# Reading a minibinder's interface with a bacterial DUF1844 protein

The target, a bacterial DUF1844 domain-containing protein: MSAGDERDVHFLGLVFSLHAAAMQQLGKLVSPLSGQTERDLGAARQTIDLLESLSRKTRGNLSRDEERALQDILTQLRLNYVDERKKGETTPAPDAATEAPRAASDSAD

The starting design, a 71-residue minibinder: NLSAEERRELIAFLRGRLESYAELREIIDAYVEENPSPEAELQRRQVNAALDYQDRKARGAIRELEALNAQ

Here is the predicted structure of the unmutated complex.
């Protein structure tokens, strides 16, 4: 057994890099290149989808810390994505598909 | 719009998020300690910066929800 299989430094580095990239795309971290926040929800969604794919493809092969980091990061990014989508979704875009716990009668208007 | 019970559930969820962020700080710290390098230190700074933002956002939301429940 190798402790390296417990924590793959290259895999964690990738996960942390994607975390930072998604947060920049959500406008929550300043881009080190531009010095400003750069909001791109399409790119953020793609980065989240990539992390979700990594989670599925690595199921059963991650250390406990790797799995917890990946799950925590995904939950964090999903919450931020919904919050940012809500801001862009202001008044004219009703979000009334099925009831979401947050949708207190989207029959407004 | 949300009931007081729904606000309490959301507060509990947000407190769980704060625990997750603390967990992630521990994980990145262990990663750096086991693999000390300038690259790992940079990754720790980036993760911590994102988590600092998330901590502030979650704590702000909790305070707002608690204030609404106190009305």
């Amino acid at each position: 057994m190798s402790a390296g299989d417990e924590r793959d430094v290259h895999f964690l580095g990738l996960v942390f890099s994607l975390h930072a990239a998604a947060m920049q795309q959500l406008g929550k971290l300043v881009s080190p290149l531009s010095g400003q926040t750069e909001r791109d929800l399409g790119a953020a969604r793609q980065t989240i989808d990539l992390l979700e794919s990594l989670s599925r493809k690595t199921r059963g092969n991650l250390s406990r810390d790797e799995e917890r980091a990946l799950q925590d990061i995904l939950t964090q990014l999903r919450l931020n994505y919904v919050d940012e989508r809500k801001k862009g979704e202001t008044t004219p875009a009703p979000d009334a598909a099925t009831e979401a716990p947050r949708a207190a009668s989207d029959s407004a208007d | 719009n949300l009931s007081a019970e729904e606000r309490r559930e959301l507060i509990a969820f947000l407190r769980g998020r704060l625990e997750s962020y603390a967990e992630l700080r521990e994980i990145i710290d262990a990663y750096v300690e086991e693999n000390p390098s300038p690259e790992a230190e940079l990754q720790r700074r980036q993760v911590n910066a994102a988590l600092d933002y998330q901590d502030r956002k979650a704590r702000g939301a909790i305070r707002e929800l608690e204030a609404l429940n106190a009305q």

The site on the target is mostly helical. It runs along one stretch from Val9 to Gln24 and another from Asp65 to Asp83, with Arg7, Lys28 and Leu29 contributed by loops. Every structure and outcome here is a computed prediction, untested at the bench.

We compare each mutant with the baseline, the best design so far. At first that is the starting design, which the model cannot place on the target with confidence.

## The middle of helix 1

What does L24W, in the binder's first helix, do to predicted affinity?

Result: it lowers it. Tryptophan is much bulkier than leucine, but neither version has a dependable pose, so no contact can explain the drop. Leu24 stays.

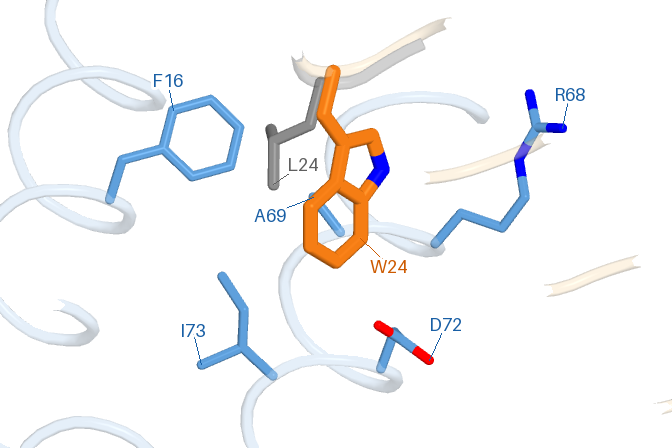
L24W near target Phe16, Ala69 and Ile73, with the old binder laid onto the new pose, the old side chain gray, the new one orange and target residues blue. Here and below, any dashes link polar atoms that lie close in one sampled model; the text counts only contacts that most of the models share.

Is the R17Y mutant, altered in the same helix, a stronger binder?

Result: no, it is predicted to be weaker. The swap trades a flexible, positive side chain for a neutral ring. The placement is again uncertain before and after, so the cause is hidden. We keep Arg17.

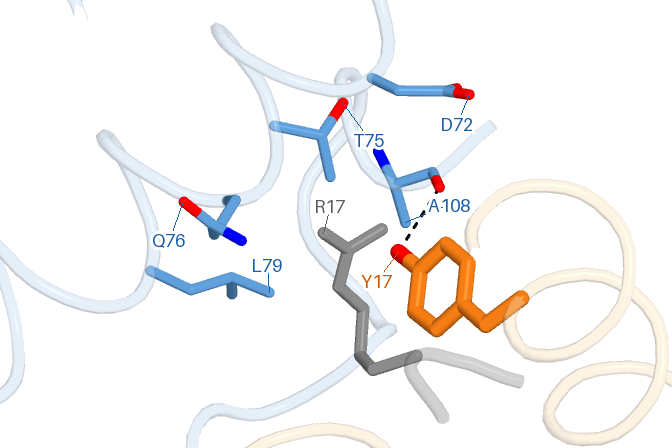
R17Y with target Asp72, Thr75, Gln76 and Leu79.

## Helix 2 and the face of helix 1

Is Q54N, in helix 2, likely to strengthen binding?

Result: yes, and the predicted gain is large. The binder now settles into a confident pose, with Asn54 lying against target Gln76 and hydrogen-bonding to both it and target Asn80. Asparagine has glutamine's amide on a chain one carbon shorter, which plausibly puts the group where both partners can meet it. This mutant becomes the baseline.

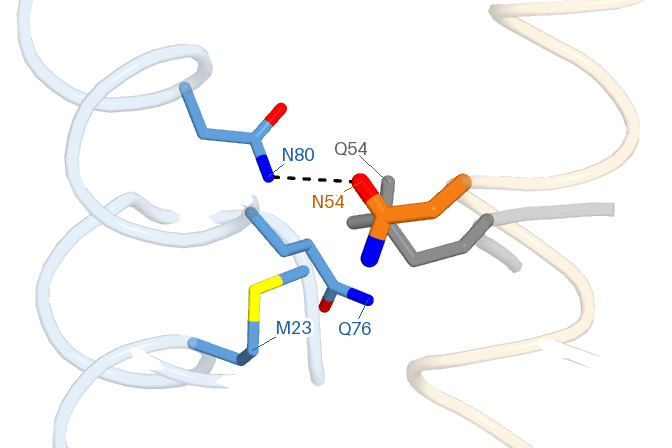
Q54N with target Met23, Gln76 and Asn80.

Suppose we introduce A30D in helix 1: what happens to binding?

Result: predicted binding stays about where it was. Ala30 only grazes target Arg7, whereas Asp30 forms a salt bridge with it. The new carboxylate also sits close to target Asp65, so attraction and repulsion may cancel. Ala30 remains.

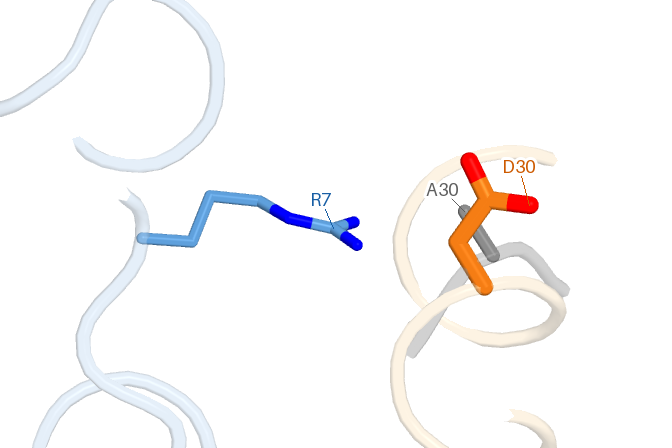
A30D with target Arg7.

Tighter or looser binding after A50G, in helix 2?

Result: much looser, by prediction. Ala50 nestles against target Met23 and Leu29, and with glycine the binder has no reliable placement. Glycine removes a nonpolar methyl group and also tends to destabilize helices; either effect could be responsible. Ala50 stays.

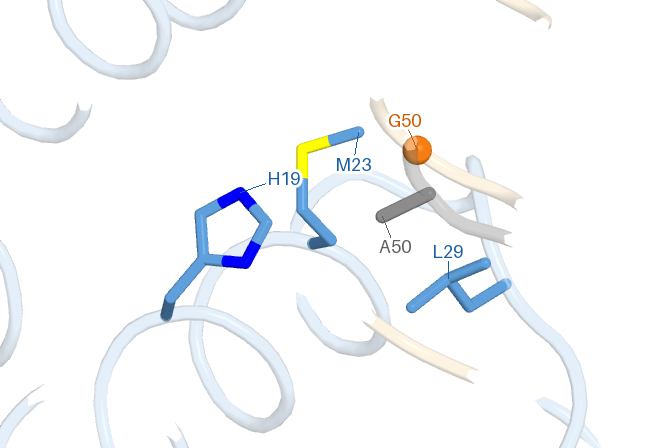
A50G with target His19, Met23 and Leu29.

Does K57E, further along helix 2, make a better or a worse binder?

Result: a far worse one in the model. Lys57 donates a hydrogen bond to target Asn80 and forms a salt bridge with target Asp83. The mutant loses its defined pose, probably because glutamate turns that attraction into repulsion and cannot donate the hydrogen bond. We keep Lys57.

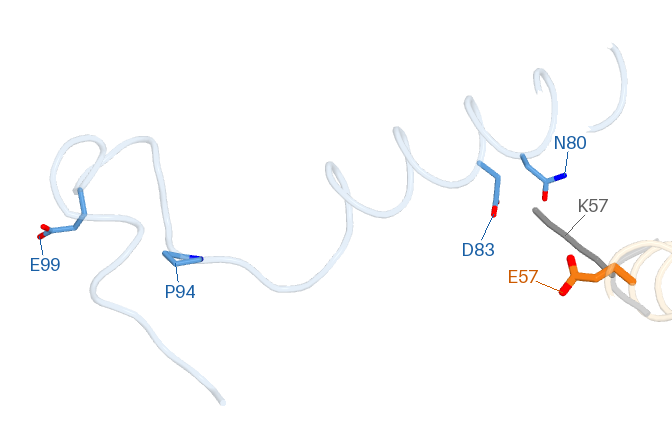
K57E with target Asn80 and Asp83.

What does the helix 2 pair Y53R/E64K do to predicted affinity?

Result: it lowers it sharply, and the pose becomes uncertain. In the baseline, the ring of Tyr53 rests against target Lys28, while Glu64 has no lasting partner. An arginine beside that lysine could be repelled, but with two swaps at once we cannot assign the blame. Neither is kept.

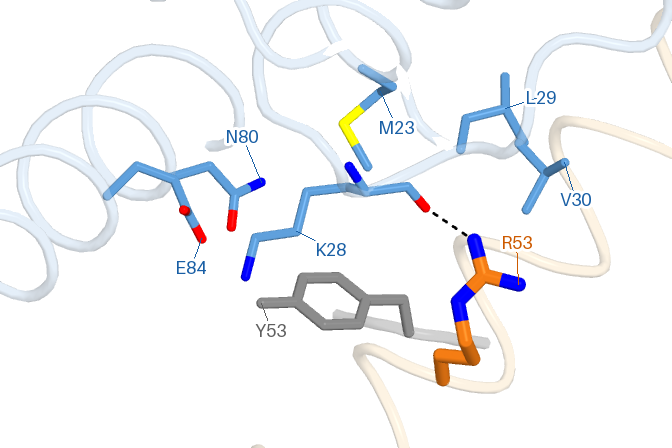
Y53R with target Met23, Lys28 and Leu29.

Is the N54T/A58W mutant, also altered in helix 2, a stronger binder?

Result: no, it is predicted to be weaker. Thr54 keeps the contact and hydrogen bond with target Gln76 but drops the bond to target Asn80. Trp58 reaches target Leu79, where Ala58 had no regular contact.

Elsewhere, new hydrogen bonds join the binder's Ala50 backbone to target Gln76 and the binder's Tyr53 to target Lys28, while the binder's Leu24 leaves target Ile73. The lost contacts may matter more than the added ones, though we cannot separate the two swaps. The baseline stands.

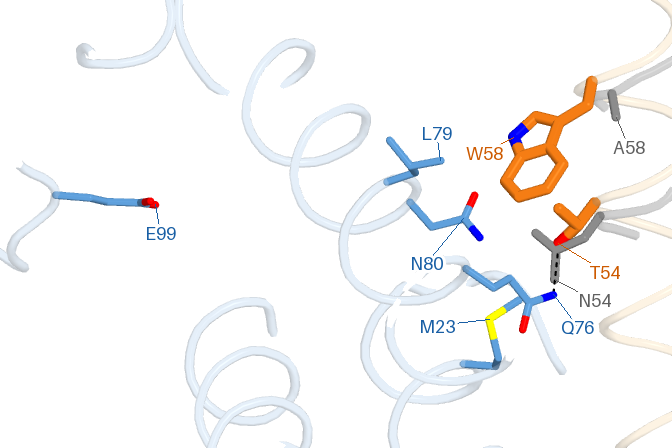
N54T/A58W with target Met23, Gln76, Leu79 and Asn80.

## Position 17 and the rest of helix 1

Is R17K likely to strengthen binding?

Result: no, it is expected to weaken it greatly. In the baseline, Arg17 forms a salt bridge with target Asp72 and leans on target Thr75. Lysine preserves the charge, yet the model can no longer place the binder securely. Arginine's longer reach and flat guanidinium group, which can donate several hydrogen bonds, may be what this spot needs. Arg17 stays.

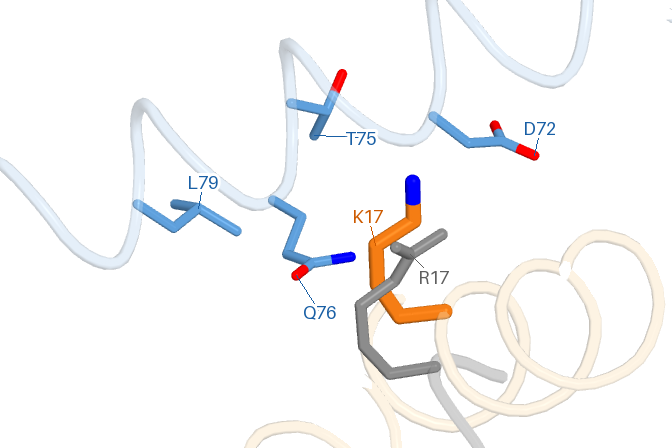
R17K with target Asp72, Thr75, Gln76 and Leu79.

Suppose we introduce R17H/K57E, one swap in each helix: what happens to binding?

Result: predicted binding falls steeply, leaving no trustworthy pose. The swaps remove the side chains that bridge to target Asp72 and Asp83. Histidine is short and mostly neutral, so it is probably a poor substitute for arginine. But K57E alone already causes a large loss, so this mutant says little about histidine itself. Both swaps are dropped.

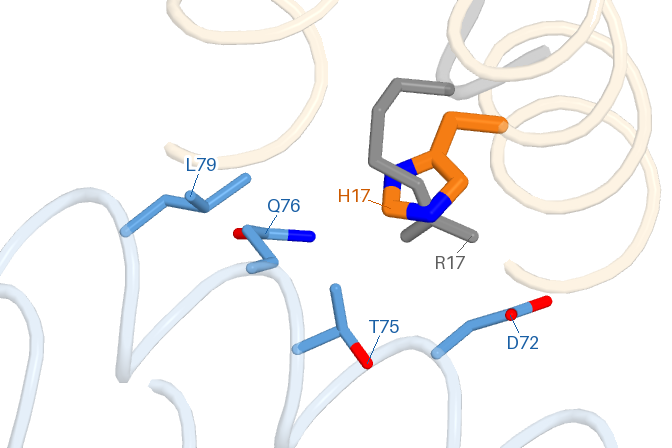
R17H with target Asp72, Thr75, Gln76 and Leu79.

Tighter or looser binding after L10F/N35E, in helix 1 and the loop that follows it?

Result: neither, really, according to the model. Position 10 makes no persistent contact as leucine or phenylalanine. Glu35 sits against target Val9 just as Asn35 does, which suggests that this contact does not depend on the amide. The baseline is unchanged.

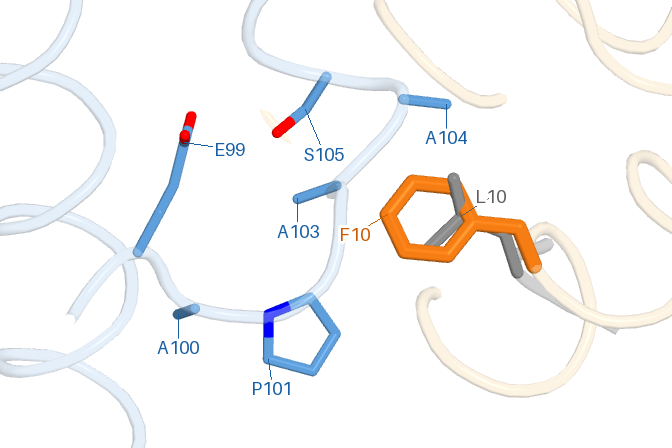
L10F with target Glu99, Ala100, Pro101 and Ala103.

Does R17E make a better or a worse binder?

Result: a much worse one, as modelled, with no settled pose. Glutamate puts a negative charge where arginine paired with target Asp72 and touched target Thr75. Repulsion is plausible, but since lysine also fares badly, losing arginine's shape may be enough. Arg17 is retained.

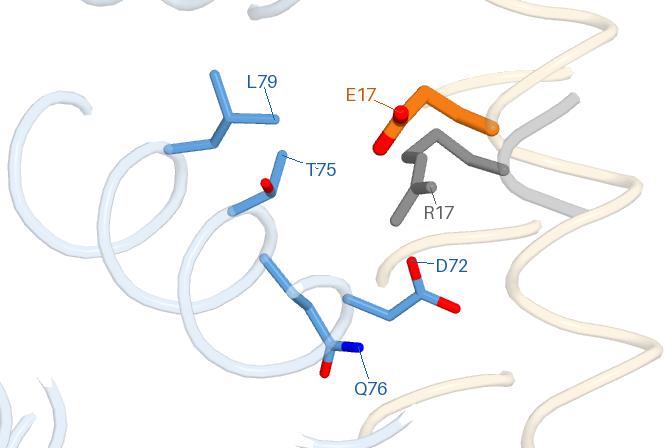
R17E with target Asp72, Thr75, Gln76 and Leu79.

## The N-terminus, early helix 2 and position 21

What does L2R/Q43H, in the binder's N-terminal loop and helix 2, do to predicted affinity?

Result: it raises it. Leu2 has no regular partner, whereas Arg2 hydrogen-bonds to the backbone of Pro101 in the target's tail. Gln43 hydrogen-bonds to target Ser17 and the backbone of target Gly13. His43 keeps the Ser17 bond and gives up the other, laying its ring against target Gly13 and Phe16.

A flat ring may suit the space that glycine leaves beside an aromatic neighbour, but neither swap is tested alone, so neither can take the credit. Both enter the new baseline.

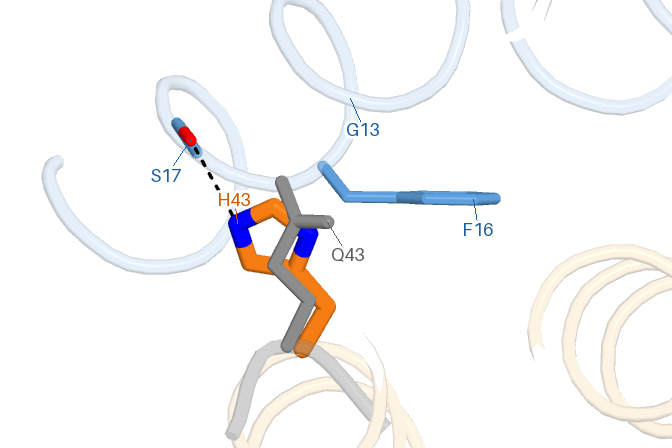
Q43H with target Gly13, Phe16 and Ser17.

Is the Q46I mutant, altered in helix 2, a stronger binder?

Result: no, it is predicted to be far weaker. Gln46 lies against target Ala20, and with isoleucine the pose is no longer dependable. Alanine might seem to invite a hydrophobic partner, but isoleucine branches next to the backbone and may fit poorly where slender glutamine fits well. The contacts alone do not settle the cause. Gln46 stays.

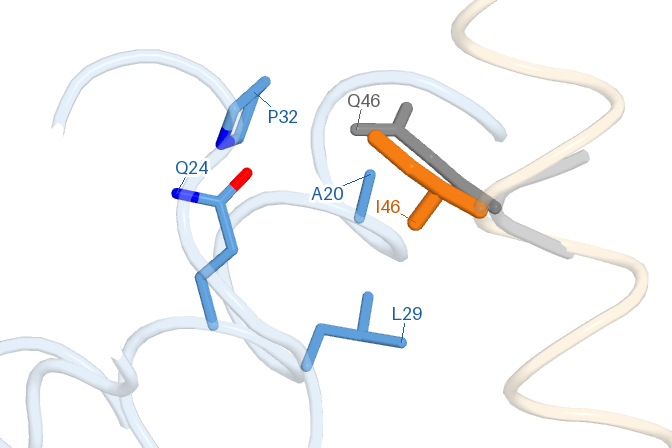
Q46I with target Ala20, Gln24, Leu29 and Pro32.

Is N1S, at the binder's N-terminus, likely to strengthen binding?

Result: no, it is predicted to be about neutral. Neither small polar residue holds a contact with the target. The binder's His43 shifts from hydrogen-bonding with target Ser17 to simply touching it, with no clear overall effect. We keep Asn1.

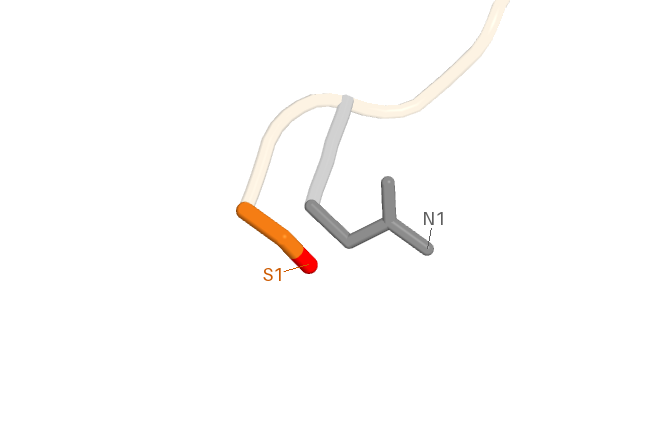
N1S, with no target residue close enough to be drawn.

Suppose we introduce Y21Q in helix 1: what happens to binding?

Result: predicted binding increases. Tyrosine and glutamine both only brush target Asp72 and Gln76, so the local contacts do not explain the gain. The binder's Gln46 does pick up a contact with target Leu29, so perhaps removing the bulky ring lets the helices seat a little differently. Y21Q joins the baseline.

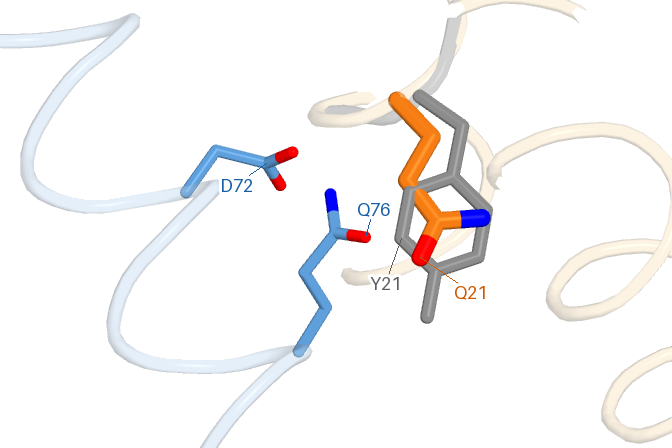
Y21Q with target Asp72 and Gln76.

## The whole interface

The best design carries L2R/Y21Q/Q43H/Q54N. It has a confident modelled interface and is predicted to bind far better than the starting design.

Its sequence: NRSAEERRELIAFLRGRLESQAELREIIDAYVEENPSPEAELHRRQVNAALDYNDRKARGAIRELEALNAQ

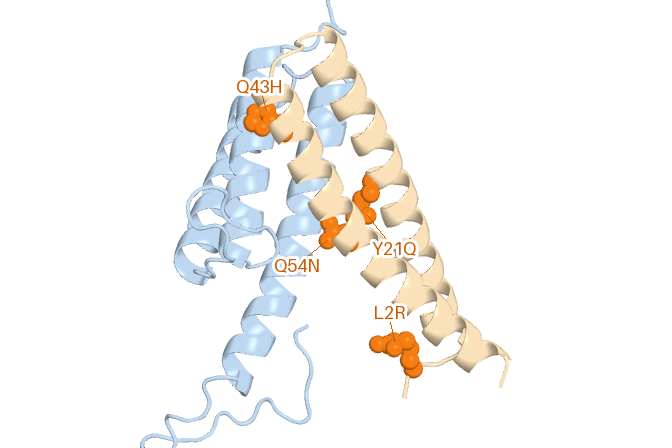
The final complex, with the target pale blue, the binder pale orange and the side chains that differ from the start as orange spheres.

What, then, does this target want? The predictions favor a nonpolar centre bordered by well-matched polar groups. In the centre, the binder's Leu24, Ile27, Ile28, Tyr31 and Val47 together cover target Val9, Leu12, Gly13, Phe16, His19, Ala69 and Ile73. At the border, the binder's Ser20 hydrogen-bonds to target Asp72, and its Glu23 and Glu34 pair with target Arg68 and Arg7. Most of these positions were never varied, so their role is read from the modelled structure.

The clearest preferences are at the binder's polar anchors: arginine at 17 for target Asp72, a short amide at 54 for target Gln76 and Asn80, and a positive donor such as lysine at 57 for target Asn80 and Asp83. The predictions also favor alanine at 50 against target Met23, and glutamine at 46 and 21. Tyr53 against target Lys28, and His43 with Arg2, are supported only by paired swaps. The Arg2 contact does not persist in the final interface.

They argue against acids at binder positions 17 and 57, lysine or tyrosine at 17, glycine at 50, isoleucine at 46 and tryptophan at 24. An added salt bridge brings no predicted gain at position 30, where a like charge sits close by.